This worked example follows a minibinder, a small designed protein of 89 residues, against a carboxypeptidase-like regulatory domain-containing protein from Hymenobacteraceae. The target sequence shown may be only one domain of the full protein.

Target sequence: MVVRLLFVFLVTLLTTSTYGQTKVLTGRTIDEHFQPLSNAAIHTIDSTFTTRADEDGYFRIEVPVNTSKLVAWYVGLETDTFNIESKCYINMLLLDDIKIEFQTVEEAKKFDKKRKKHKKPLYKEAIKKGILKEEKFCS

Starting binder sequence: NKKIIDSDELFELSEKIMELLEEAKNTKDEKESKKLWKEIQDLVDEFQKELQELPEDDPDYEEIKENLREIKLAGKQARKSSRKAKKLQ

A model of the two together, with the target as the first chain:
Amino acid sequence: MVVRLLFVFLVTLLTTSTYGQTKVLTGRTIDEHFQPLSNAAIHTIDSTFTTRADEDGYFRIEVPVNTSKLVAWYVGLETDTFNIESKCYINMLLLDDIKIEFQTVEEAKKFDKKRKKHKKPLYKEAIKKGILKEEKFCS
Amino acid sequence: NKKIIDSDELFELSEKIMELLEEAKNTKDEKESKKLWKEIQDLVDEFQKELQELPEDDPDYEEIKENLREIKLAGKQARKSSRKAKKLQ
């Protein structure tokens, strides 16, 4: 009796431990005009974990601890991927969508680098204005 | 068992989205604008999910992908127009 109950308990612990490792990420989504993105979609790369930003652009998502990236999108804006790294509070700025067809991978990489460079001063200004806050590192 | 998605439903959904985007361009009331944009975002999410389930060999597949591109462009234009309408208040 006791040995059998202990075995079931041990097997249960092994299985629940594997599935129970999650982390909570929060943040805010805005556009390049510093407007909050109400109902913006935020999800993992494979879309198995998803949430929506609230009316003020704030989001909360619970994901596996080893998740490294989040995707955010809003209609009419460029879908973008955000590296989690060790952050627990993540700023998400989405740029206006630009329809460009690239002839080479090199052209696409140059465009992507330019768009990221364009975001940098916008993040700084949004933080200075209190629209975004400093990202938080919690792991 | 998955619901079988046909292209007629996606065409109807794209038409609805485009109608709402046109309405949003001209909506000055902030509360009504937020409601419209919330509905637009939900319908575009539904459209994209249903498009992922449409077989790529469906004869309408490429046209429906083009409808999604048009929705994204119209969304960009409607957001720009909505910002201008609020400034004129």

Every structure, contact and binding effect described here is computed, not measured in a laboratory.

The starting design sits on the target through its second and third helices. On helix 2, the binder's Trp37 packs against the target's Tyr74 and Val75, and Lys38 lies against Asn39, with a hydrogen bond from its backbone. Gln41 reaches between strands: its side chain hydrogen-bonds to the backbone of the target's Asn39, Trp73 and Val75. Asp42 hydrogen-bonds to Asn39 and pairs with the positive charge of Arg52, which Asp45 also engages. Val44 covers Trp73 and Val75. On helix 3, Lys76 meets Gly76 and the backbone of Asp97, Arg79 forms a salt bridge with Asp31, and Arg83 hydrogen-bonds to His33.

Each trial applies one or more mutations to the parent, meaning the best design so far. A variant becomes the new parent only if it is predicted to bind better.

**Trial 1: Gln48Ile + Ile71Val**

Both residues lie at the margin of the interface. Gln48, on helix 2, just grazes the target's Trp73, and Ile71, on helix 3, just grazes Val75.

In the Gln48Ile + Ile71Val variant, the interaction with the target is predicted to be weakened, so the parent stays. Ile48 now packs on Trp73, while Val71 touches Val75 as lightly as before. The contacts do not explain the loss: a fuller contact at one position does not guarantee a better prediction overall.

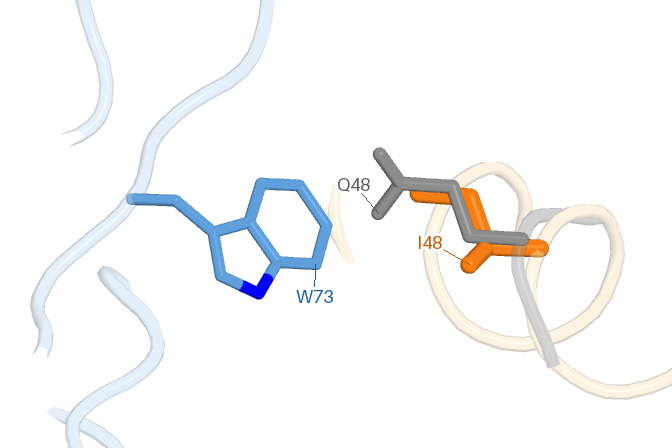
Close-up of Gln48Ile beside the target's Trp73, with the old side chain in gray, the new one in orange and the target residue in blue. Each close-up shows one of several predicted models, with close polar atoms joined by dashes; the text goes by what most predictions agree on, which may be fewer bonds.

**Trial 2: Glu15Lys + Gln41Asn**

Glu15, on helix 1, has no steady contact with the target. Gln41 is central, hydrogen-bonding to the backbone of Asn39, Trp73 and Val75 and packing on Asn39, Trp73 and Tyr74.

For this binder, Glu15Lys + Gln41Asn is predicted to hinder binding severely, and the parent is kept. Asn41 still bonds to the backbone of Asn39 and Val75, but loses the bond to Trp73 and the packing on Asn39. Asparagine carries the same amide group on a shorter side chain, so reduced reach is a likely reason. Lys15 touches nothing on the target, which points towards position 41 without proving it.

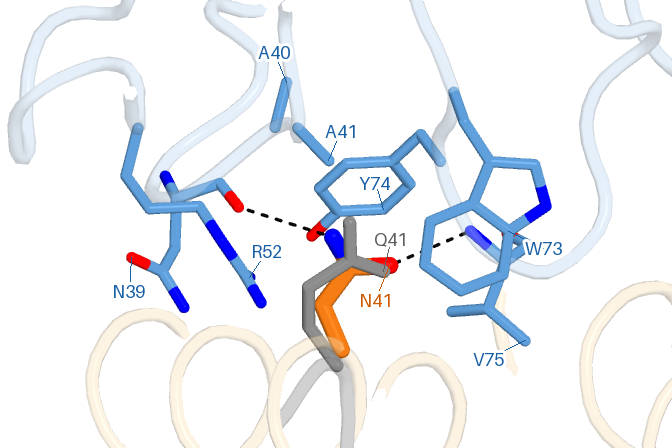
Close-up of Gln41Asn among the target's Asn39, Ala40, Ala41, Arg52, Trp73, Tyr74 and Val75.

**Trial 3: Asp45Leu + Gln48Lys + Lys72Gln + Lys76Gln**

Asp45 packs on the target's Arg52 and Trp73 and forms a salt bridge with Arg52. Gln48 grazes Trp73, Lys72 grazes Gly76 and Asp97, and Lys76 packs on Gly76 and hydrogen-bonds to the backbone of Asp97.

It is through Asp45Leu + Gln48Lys + Lys72Gln + Lys76Gln that the binder is modified, and its predicted affinity for the target rises. This variant becomes the parent. Leu45 gives up the salt bridge but packs on Ala41, Arg52 and Trp73, and Lys48 packs on Trp73. Gln72 packs on Val75 and Gly76, bonds to the backbone of Gly76 and Leu77, and bonds to Asp97. Gln76 keeps only its packing on Gly76. The new hydrogen bonds of Gln72 probably contribute, but the four mutations are not separated.

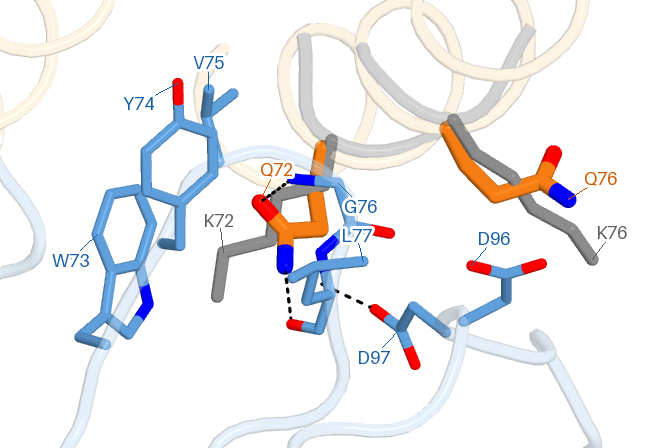
Close-up of Lys72Gln and Lys76Gln near the target's Trp73, Tyr74, Val75, Gly76, Leu77, Asp96 and Asp97.

**Trial 4: Asp42Tyr + Gln72Pro**

Asp42 hydrogen-bonds to the target's Asn39 and forms a salt bridge with Arg52. Gln72 holds the Gly76 loop through its packing and hydrogen bonds.

So, the Asp42Tyr + Gln72Pro variant versus the parent: the variant is predicted to bind far more weakly, and is dropped. Tyr42 only brushes Asn39 and Arg52, and Pro72 only brushes Val75 and Gly76. Glu46 picks up a salt bridge with Arg52, and Lys38 one with Glu55, yet neither rescues the prediction. The likely reason is that both replacements lose polar bonds the parent had in place.

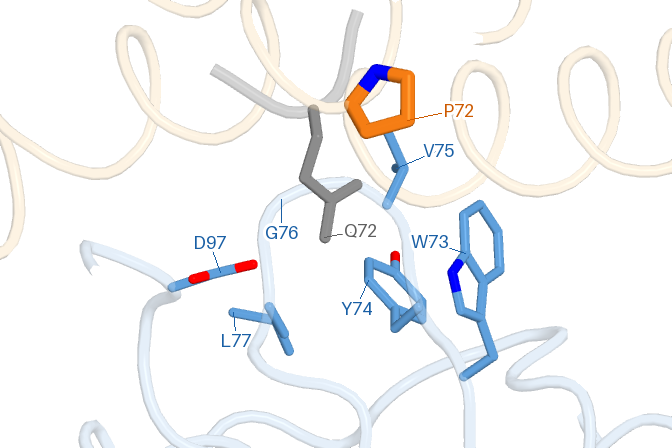
Close-up of Gln72Pro near the target's Trp73, Tyr74, Val75, Gly76, Leu77 and Asp97.

**Trial 5: Lys38Thr + Gln72Met**

Lys38 packs on the target's Asn39 and hydrogen-bonds to it through the binder's backbone. Gln72 again supplies its bonds to Gly76, Leu77 and Asp97.

The model says Lys38Thr + Gln72Met weakens the interface with the target, so the parent is unchanged. Thr38 keeps both contacts with Asn39, as it can when the bond comes from the backbone. Met72 packs on Trp73 and Val75 but makes none of glutamine's hydrogen bonds. Losing those bonds is the likelier cause, though the pair was tested together.

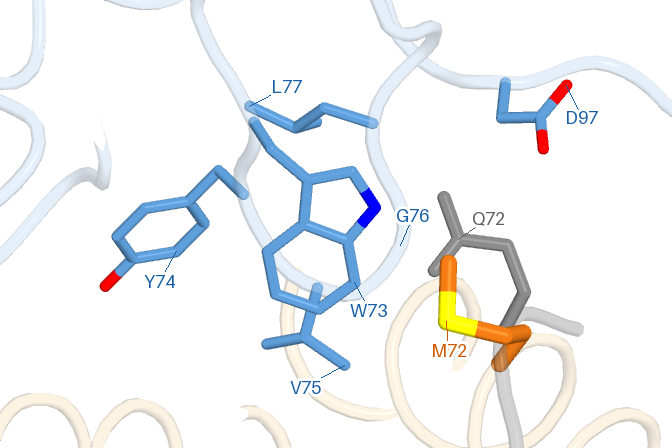
Close-up of Gln72Met near the target's Trp73, Tyr74, Val75, Gly76, Leu77 and Asp97.

**Trial 6: Val44Lys + Gln72Val**

Val44 packs on the target's Trp73 and Val75, a largely nonpolar patch. Gln72 makes its usual polar contacts with the neighbouring loop.

In the Val44Lys + Gln72Val variant, the interaction with the target is predicted to be greatly weakened. The parent stays. The model finds no placement it trusts, so no new contacts can be described. A plausible reason is a mismatch of polarity, with a charge placed at the nonpolar patch and a nonpolar side chain where hydrogen bonds had formed.

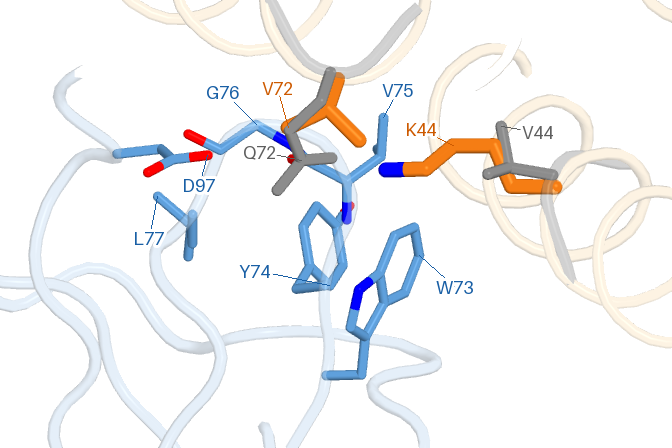
Close-up of Gln72Val and Val44Lys, with the variant laid onto the earlier design's pose, near the target's Trp73, Tyr74, Val75, Gly76, Leu77 and Asp97.

**Trial 7: Leu45Glu + Gln72Glu**

Leu45 packs on the target's Ala41, Arg52 and Trp73. Gln72 packs on Val75 and Gly76 and bonds to Gly76, Leu77 and Asp97.

For this binder, Leu45Glu + Gln72Glu is predicted to hinder binding, and the parent is retained. Glu45 does form a salt bridge with Arg52, but no longer packs on Ala41. Glu72 keeps one backbone bond, to Gly76, and loses those to Leu77 and Asp97. Since Asp97 is itself negative, like charges probably disfavor glutamate at position 72.

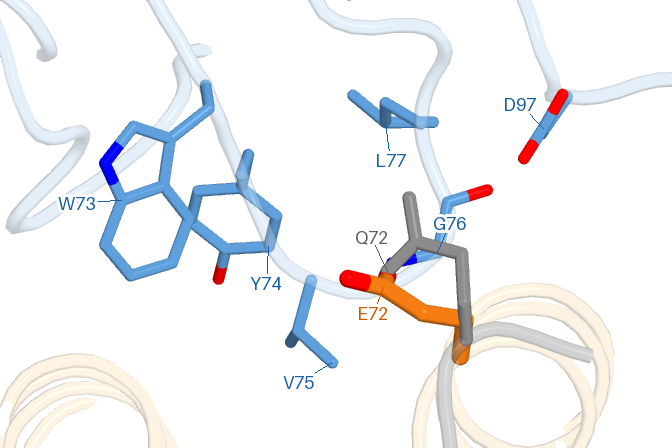
Close-up of Gln72Glu near the target's Trp73, Tyr74, Val75, Gly76, Leu77 and Asp97.

**Trial 8: Gln41Tyr + Gln72Leu**

Both glutamines hydrogen-bond to the target's backbone, Gln41 at Asn39, Trp73 and Val75, and Gln72 at Gly76 and Leu77.

It is through Gln41Tyr + Gln72Leu that the binder is modified, and its predicted affinity for the target falls sharply. The parent is not replaced. The binder settles in a different pose, where Tyr41 packs on the target's Ile98, Ile100 and Phe111, and Leu72 on Gly76 and Asp96. Tyrosine is bulkier than glutamine and aromatic, so it may fit the original site poorly and favor this more nonpolar surface.

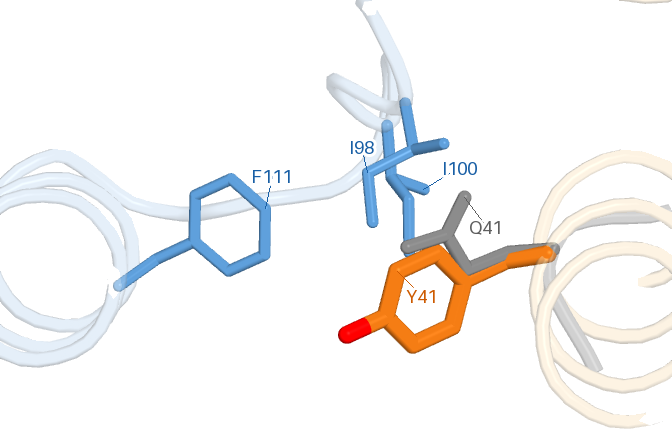
Close-up of Gln41Tyr near the target's Ile98, Ile100 and Phe111, with the old binder laid onto the new pose.

**Trial 9: Lys34Leu + Lys38Ile**

Lys34, near the start of helix 2, barely meets the target's Glu55. Lys38, one turn further on, packs on Asn39 and hydrogen-bonds to it through its backbone.

So, the Lys34Leu + Lys38Ile variant versus the parent: the variant is predicted to bind tighter, and it becomes the new parent. Leu34 now packs on Glu55. Ile38 keeps both contacts with Asn39 and also packs on Glu55. The added nonpolar packing is a reasonable explanation, although the two mutations cannot be ranked against each other.

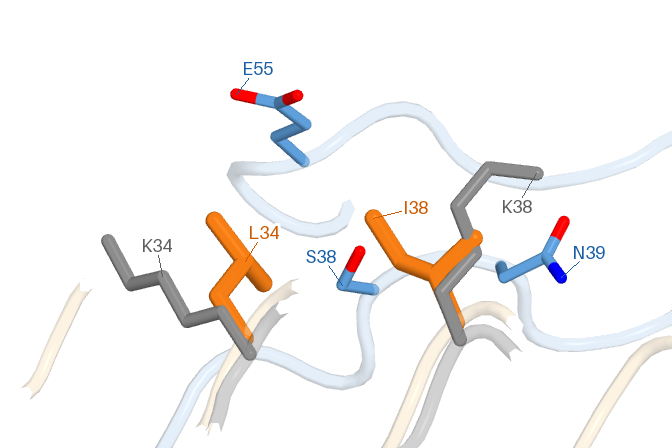
Close-up of Lys38Ile and Lys34Leu near the target's Ser38, Asn39 and Glu55.

**Trial 10: Trp37Ala + Gln41Glu**

Trp37 packs on the target's Val75. Gln41 makes its three backbone bonds and packs on Asn39, Trp73 and Tyr74.

The model says Trp37Ala + Gln41Glu greatly weakens the interface with the target, leaving the parent in place. Ala37 only skims Tyr74. Glu41 still packs on the same three residues but bonds only to the backbone of Val75. The probable cause is the combined loss of aromatic bulk and hydrogen bonds, with the shares unknown.

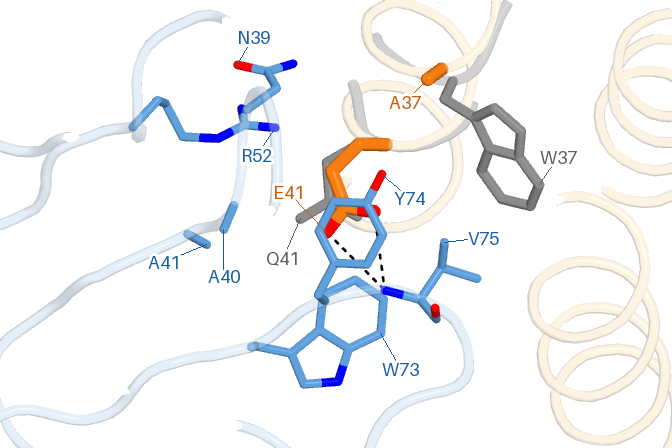
Close-up of Gln41Glu and Trp37Ala near the target's Asn39, Ala40, Ala41, Arg52, Trp73, Tyr74 and Val75.

**Trial 11: Lys35Arg + Trp37Met + Asp42Ser + Gln72Arg**

Lys35 has no steady contact with the target. Trp37 packs on Val75, Asp42 bonds to Asn39 and pairs with Arg52, and Gln72 bonds to Gly76, Leu77 and Asp97.

In the Lys35Arg + Trp37Met + Asp42Ser + Gln72Arg variant, the interaction with the target is predicted to be weakened, and the parent stands. Met37 only grazes Tyr74 and Val75. Ser42 hydrogen-bonds to Asn39 and Arg52, but has no charge to pair with the arginine. Arg72 gains a salt bridge with Asp97 while losing the bonds to Gly76 and Leu77. One new salt bridge probably does not repay these combined losses.

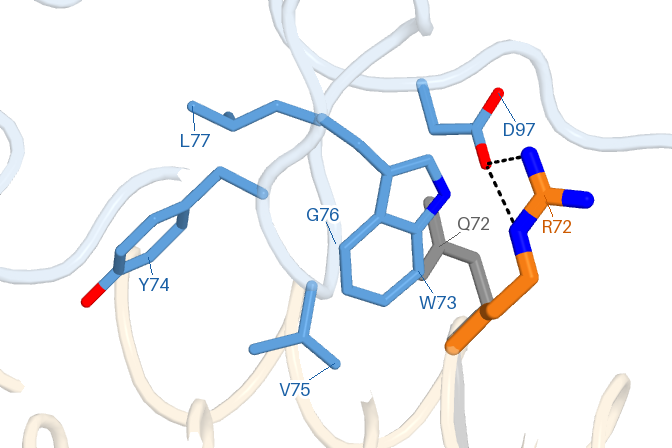
Close-up of Gln72Arg near the target's Trp73, Tyr74, Val75, Gly76, Leu77 and Asp97.

**Trial 12: Ile40Tyr + Gln41Val + Gln72Arg + Arg83Leu**

Ile40 lightly touches the target's Val75. Gln41 and Gln72 make their backbone bonds, and Arg83 packs on and hydrogen-bonds to His33.

For this binder, Ile40Tyr + Gln41Val + Gln72Arg + Arg83Leu is predicted to hinder binding severely. Nothing is carried forward. The predicted placement is too uncertain to read contacts from. Valine's side chain cannot hydrogen-bond as glutamine's does, which may be part of the problem, but four changes at once leave the cause open.

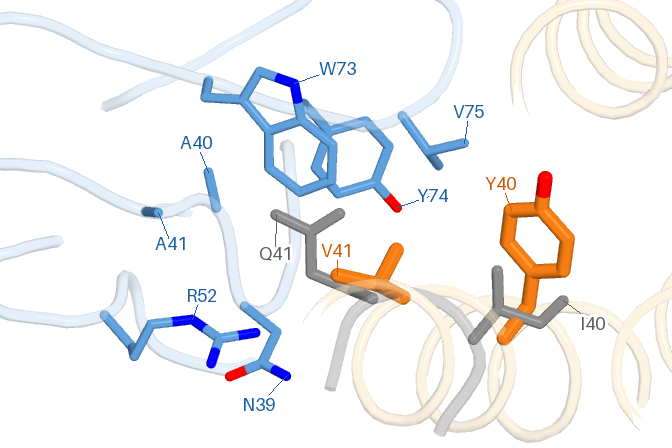
Close-up of Gln41Val and Ile40Tyr near the target's Asn39, Ala40, Ala41, Arg52, Trp73, Tyr74 and Val75.

**Trial 13: Gln41Arg + Leu73Tyr**

Gln41 occupies its central site by Asn39, Trp73, Tyr74 and Val75. Leu73, on helix 3, packs on the target's Lys99.

It is through Gln41Arg + Leu73Tyr that the binder is modified, and its predicted affinity for the target drops steeply. The parent remains. Again the model commits to no reliable pose. Arginine is larger than glutamine and charged, so it may be hard to accommodate at position 41, though Tyr73 could also contribute.

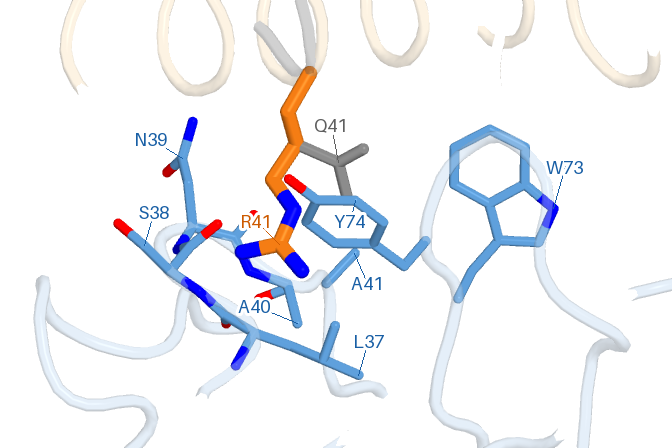
Close-up of Gln41Arg, with the variant laid onto the earlier design's pose, near the target's Leu37, Ser38, Asn39, Ala40, Ala41, Trp73 and Tyr74.

**Trial 14: Ile40Ala + Leu73Ala**

Ile40 makes slight contact with the target's Val75, and Leu73 packs on Lys99.

So, the Ile40Ala + Leu73Ala variant versus the parent: the variant is predicted to bind more weakly, and the parent is kept. Neither alanine has a steady contact with the target. Lost nonpolar bulk is the likely reason, but the trial does not show which position matters more.

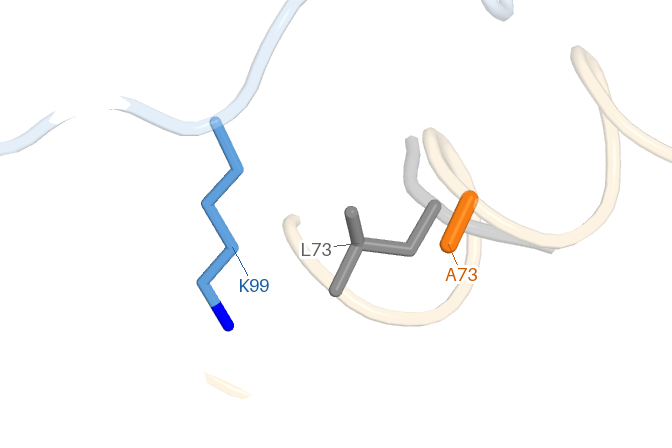
Close-up of Leu73Ala near the target's Lys99.

**Trial 15: Val44Asn + Lys48Trp + Gln72Glu + Arg83Ala**

Val44 packs on the target's Trp73 and Val75, and Lys48 on Trp73. Gln72 bonds to Gly76, Leu77 and Asp97, and Arg83 to His33.

The model says Val44Asn + Lys48Trp + Gln72Glu + Arg83Ala greatly weakens the interface with the target, so the parent is unchanged. Asn44 still packs on Trp73 and Val75, and Ala83 on His33, but Trp48 has no steady contact. Glu72 keeps its bond to the backbone of Gly76 alone. As before, a negative side chain near Asp97 is a likely handicap, here one of several.

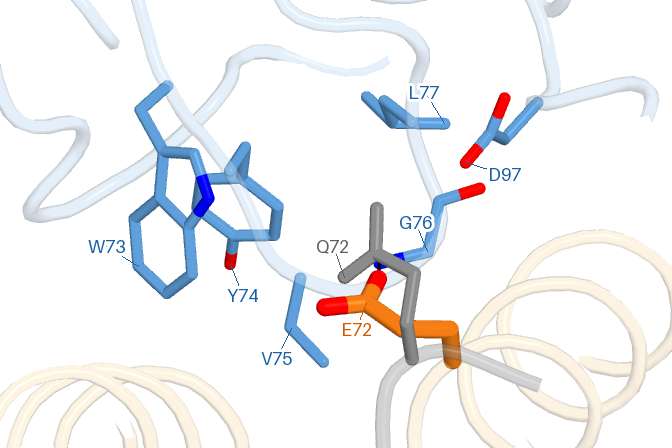
Close-up of Gln72Glu near the target's Trp73, Tyr74, Val75, Gly76, Leu77 and Asp97.

**Trial 16: Gln41Leu + Asp42Leu + Arg69His + Ile71His**

Gln41 and Asp42 supply polar contacts to Asn39, Arg52, Trp73 and Val75. Arg69 and Ile71 only skim the target, at Lys99 and Val75.

In the Gln41Leu + Asp42Leu + Arg69His + Ile71His variant, the interaction with the target is predicted to be greatly weakened, and the parent holds its place. The binder shifts to another pose in which none of the four new residues has a steady contact. Leucine offers neither hydrogen bonds nor charge, a probable reason the original site is abandoned.

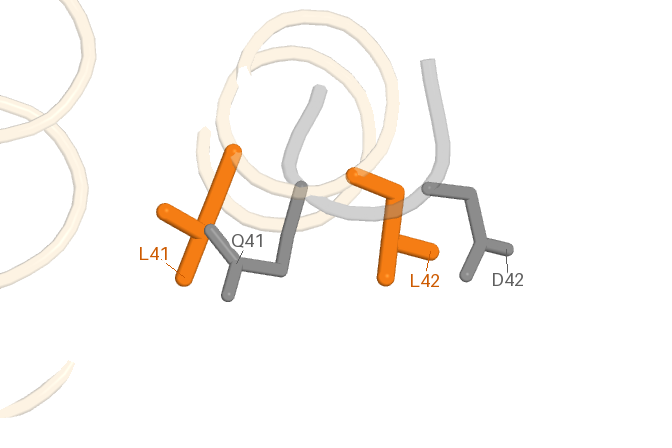
Close-up of Gln41Leu and Asp42Leu, with the old binder laid onto the new pose and no target residue close enough to be drawn.

**Trial 17: Gln76Leu + Arg79Ala**

Gln76 packs on the target's Gly76 and bonds to the backbone of Asp97. Arg79 forms a salt bridge with Asp31 and packs on Tyr74 and Leu77.

For this binder, Gln76Leu + Arg79Ala is predicted to be binding-neutral, so the parent is not replaced. Leu76 packs on Gly76, Asp96 and Glu101, while Ala79 touches nothing steadily. The binder's Arg83 now forms a salt bridge with Asp31, and Lys80 one with Glu101. These new charge pairs may offset the loss of Arg79.

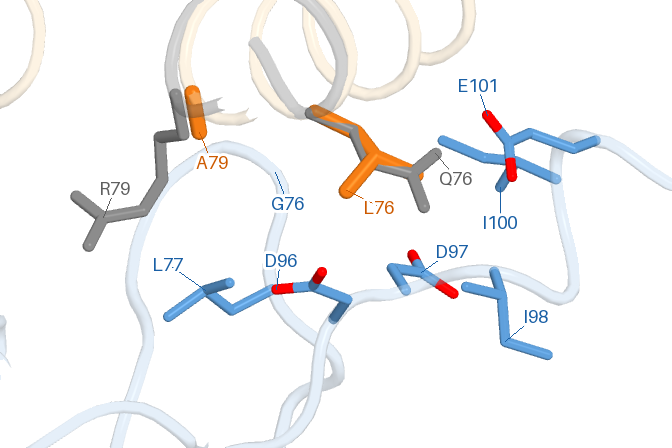
Close-up of Gln76Leu and Arg79Ala near the target's Gly76, Leu77, Asp96, Asp97, Ile98, Ile100 and Glu101.

**Trial 18: Leu73Phe + Gln76Asn**

Leu73 packs on the target's Lys99. Gln76 packs on Gly76 and bonds to the backbone of Asp97.

It is through Leu73Phe + Gln76Asn that the binder is modified, and its predicted affinity for the target holds steady. The parent stays. Phe73 loses the steady contact with Lys99, while Asn76 packs on Gly76 and bonds to the backbone of both Gly76 and Asp97. The amide retained at position 76 may help balance the loss at 73.

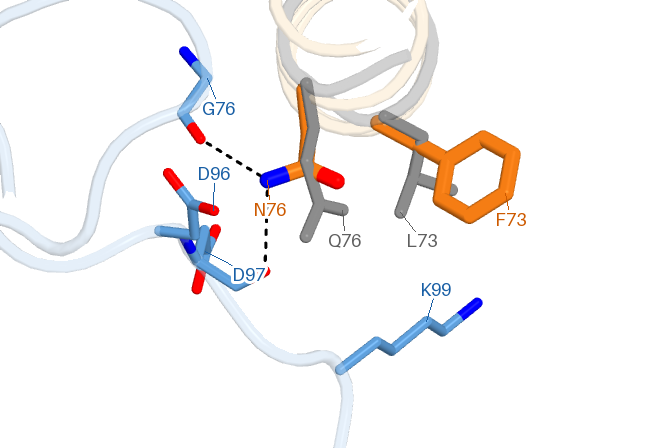
Close-up of Gln76Asn and Leu73Phe near the target's Gly76, Asp96, Asp97 and Lys99.

**What this target wants from a binder**

The best design overall is the parent from trial 9, which carries Lys34Leu, Lys38Ile, Asp45Leu, Gln48Lys, Lys72Gln and Lys76Gln relative to the start. It is predicted to bind better than the starting design.

Final binder sequence: NKKIIDSDELFELSEKIMELLEEAKNTKDEKESLKLWIEIQDLVLEFKKELQELPEDDPDYEEIKENLREIQLAGQQARKSSRKAKKLQ

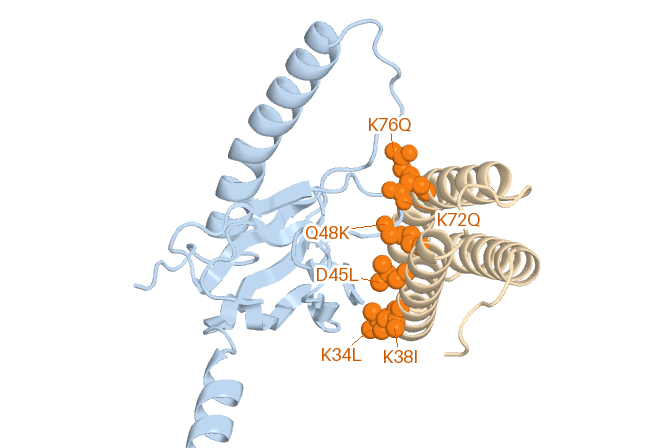
The whole final complex, with the target in pale blue, the binder in pale orange and the side chains that differ from the start as orange spheres.

The predictions favor a polar center with nonpolar packing around it. Position 41 gives the most consistent lesson: glutamine bonds to the backbone of the target's Asn39, Trp73 and Val75, and all six replacements, whether shorter, charged, aromatic or nonpolar, appear in variants predicted to be far worse. Each had company, but the pattern is hard to ignore. Position 72 also favors glutamine, which serves the Gly76 loop and Asp97. Proline, methionine, valine, leucine, glutamate and arginine there all belong to weaker variants, again never alone.

Around these, the predictions favor an acid at position 42 to pair with Arg52, a large aromatic at 37 and a small nonpolar residue at 44, facing Trp73 and Val75. Leucine at 45 and nonpolar side chains at 34 and 38 came in with improvements, though always in groups. Positions 76 and 79 look more tolerant, since changes there left the prediction level when neighboring contacts could compensate.

What to avoid, on this evidence, is trading the central hydrogen bonds for bulk, grease or charge, adding negative charge beside Asp97, and trusting a single new contact, even a salt bridge, to make up for several lost ones.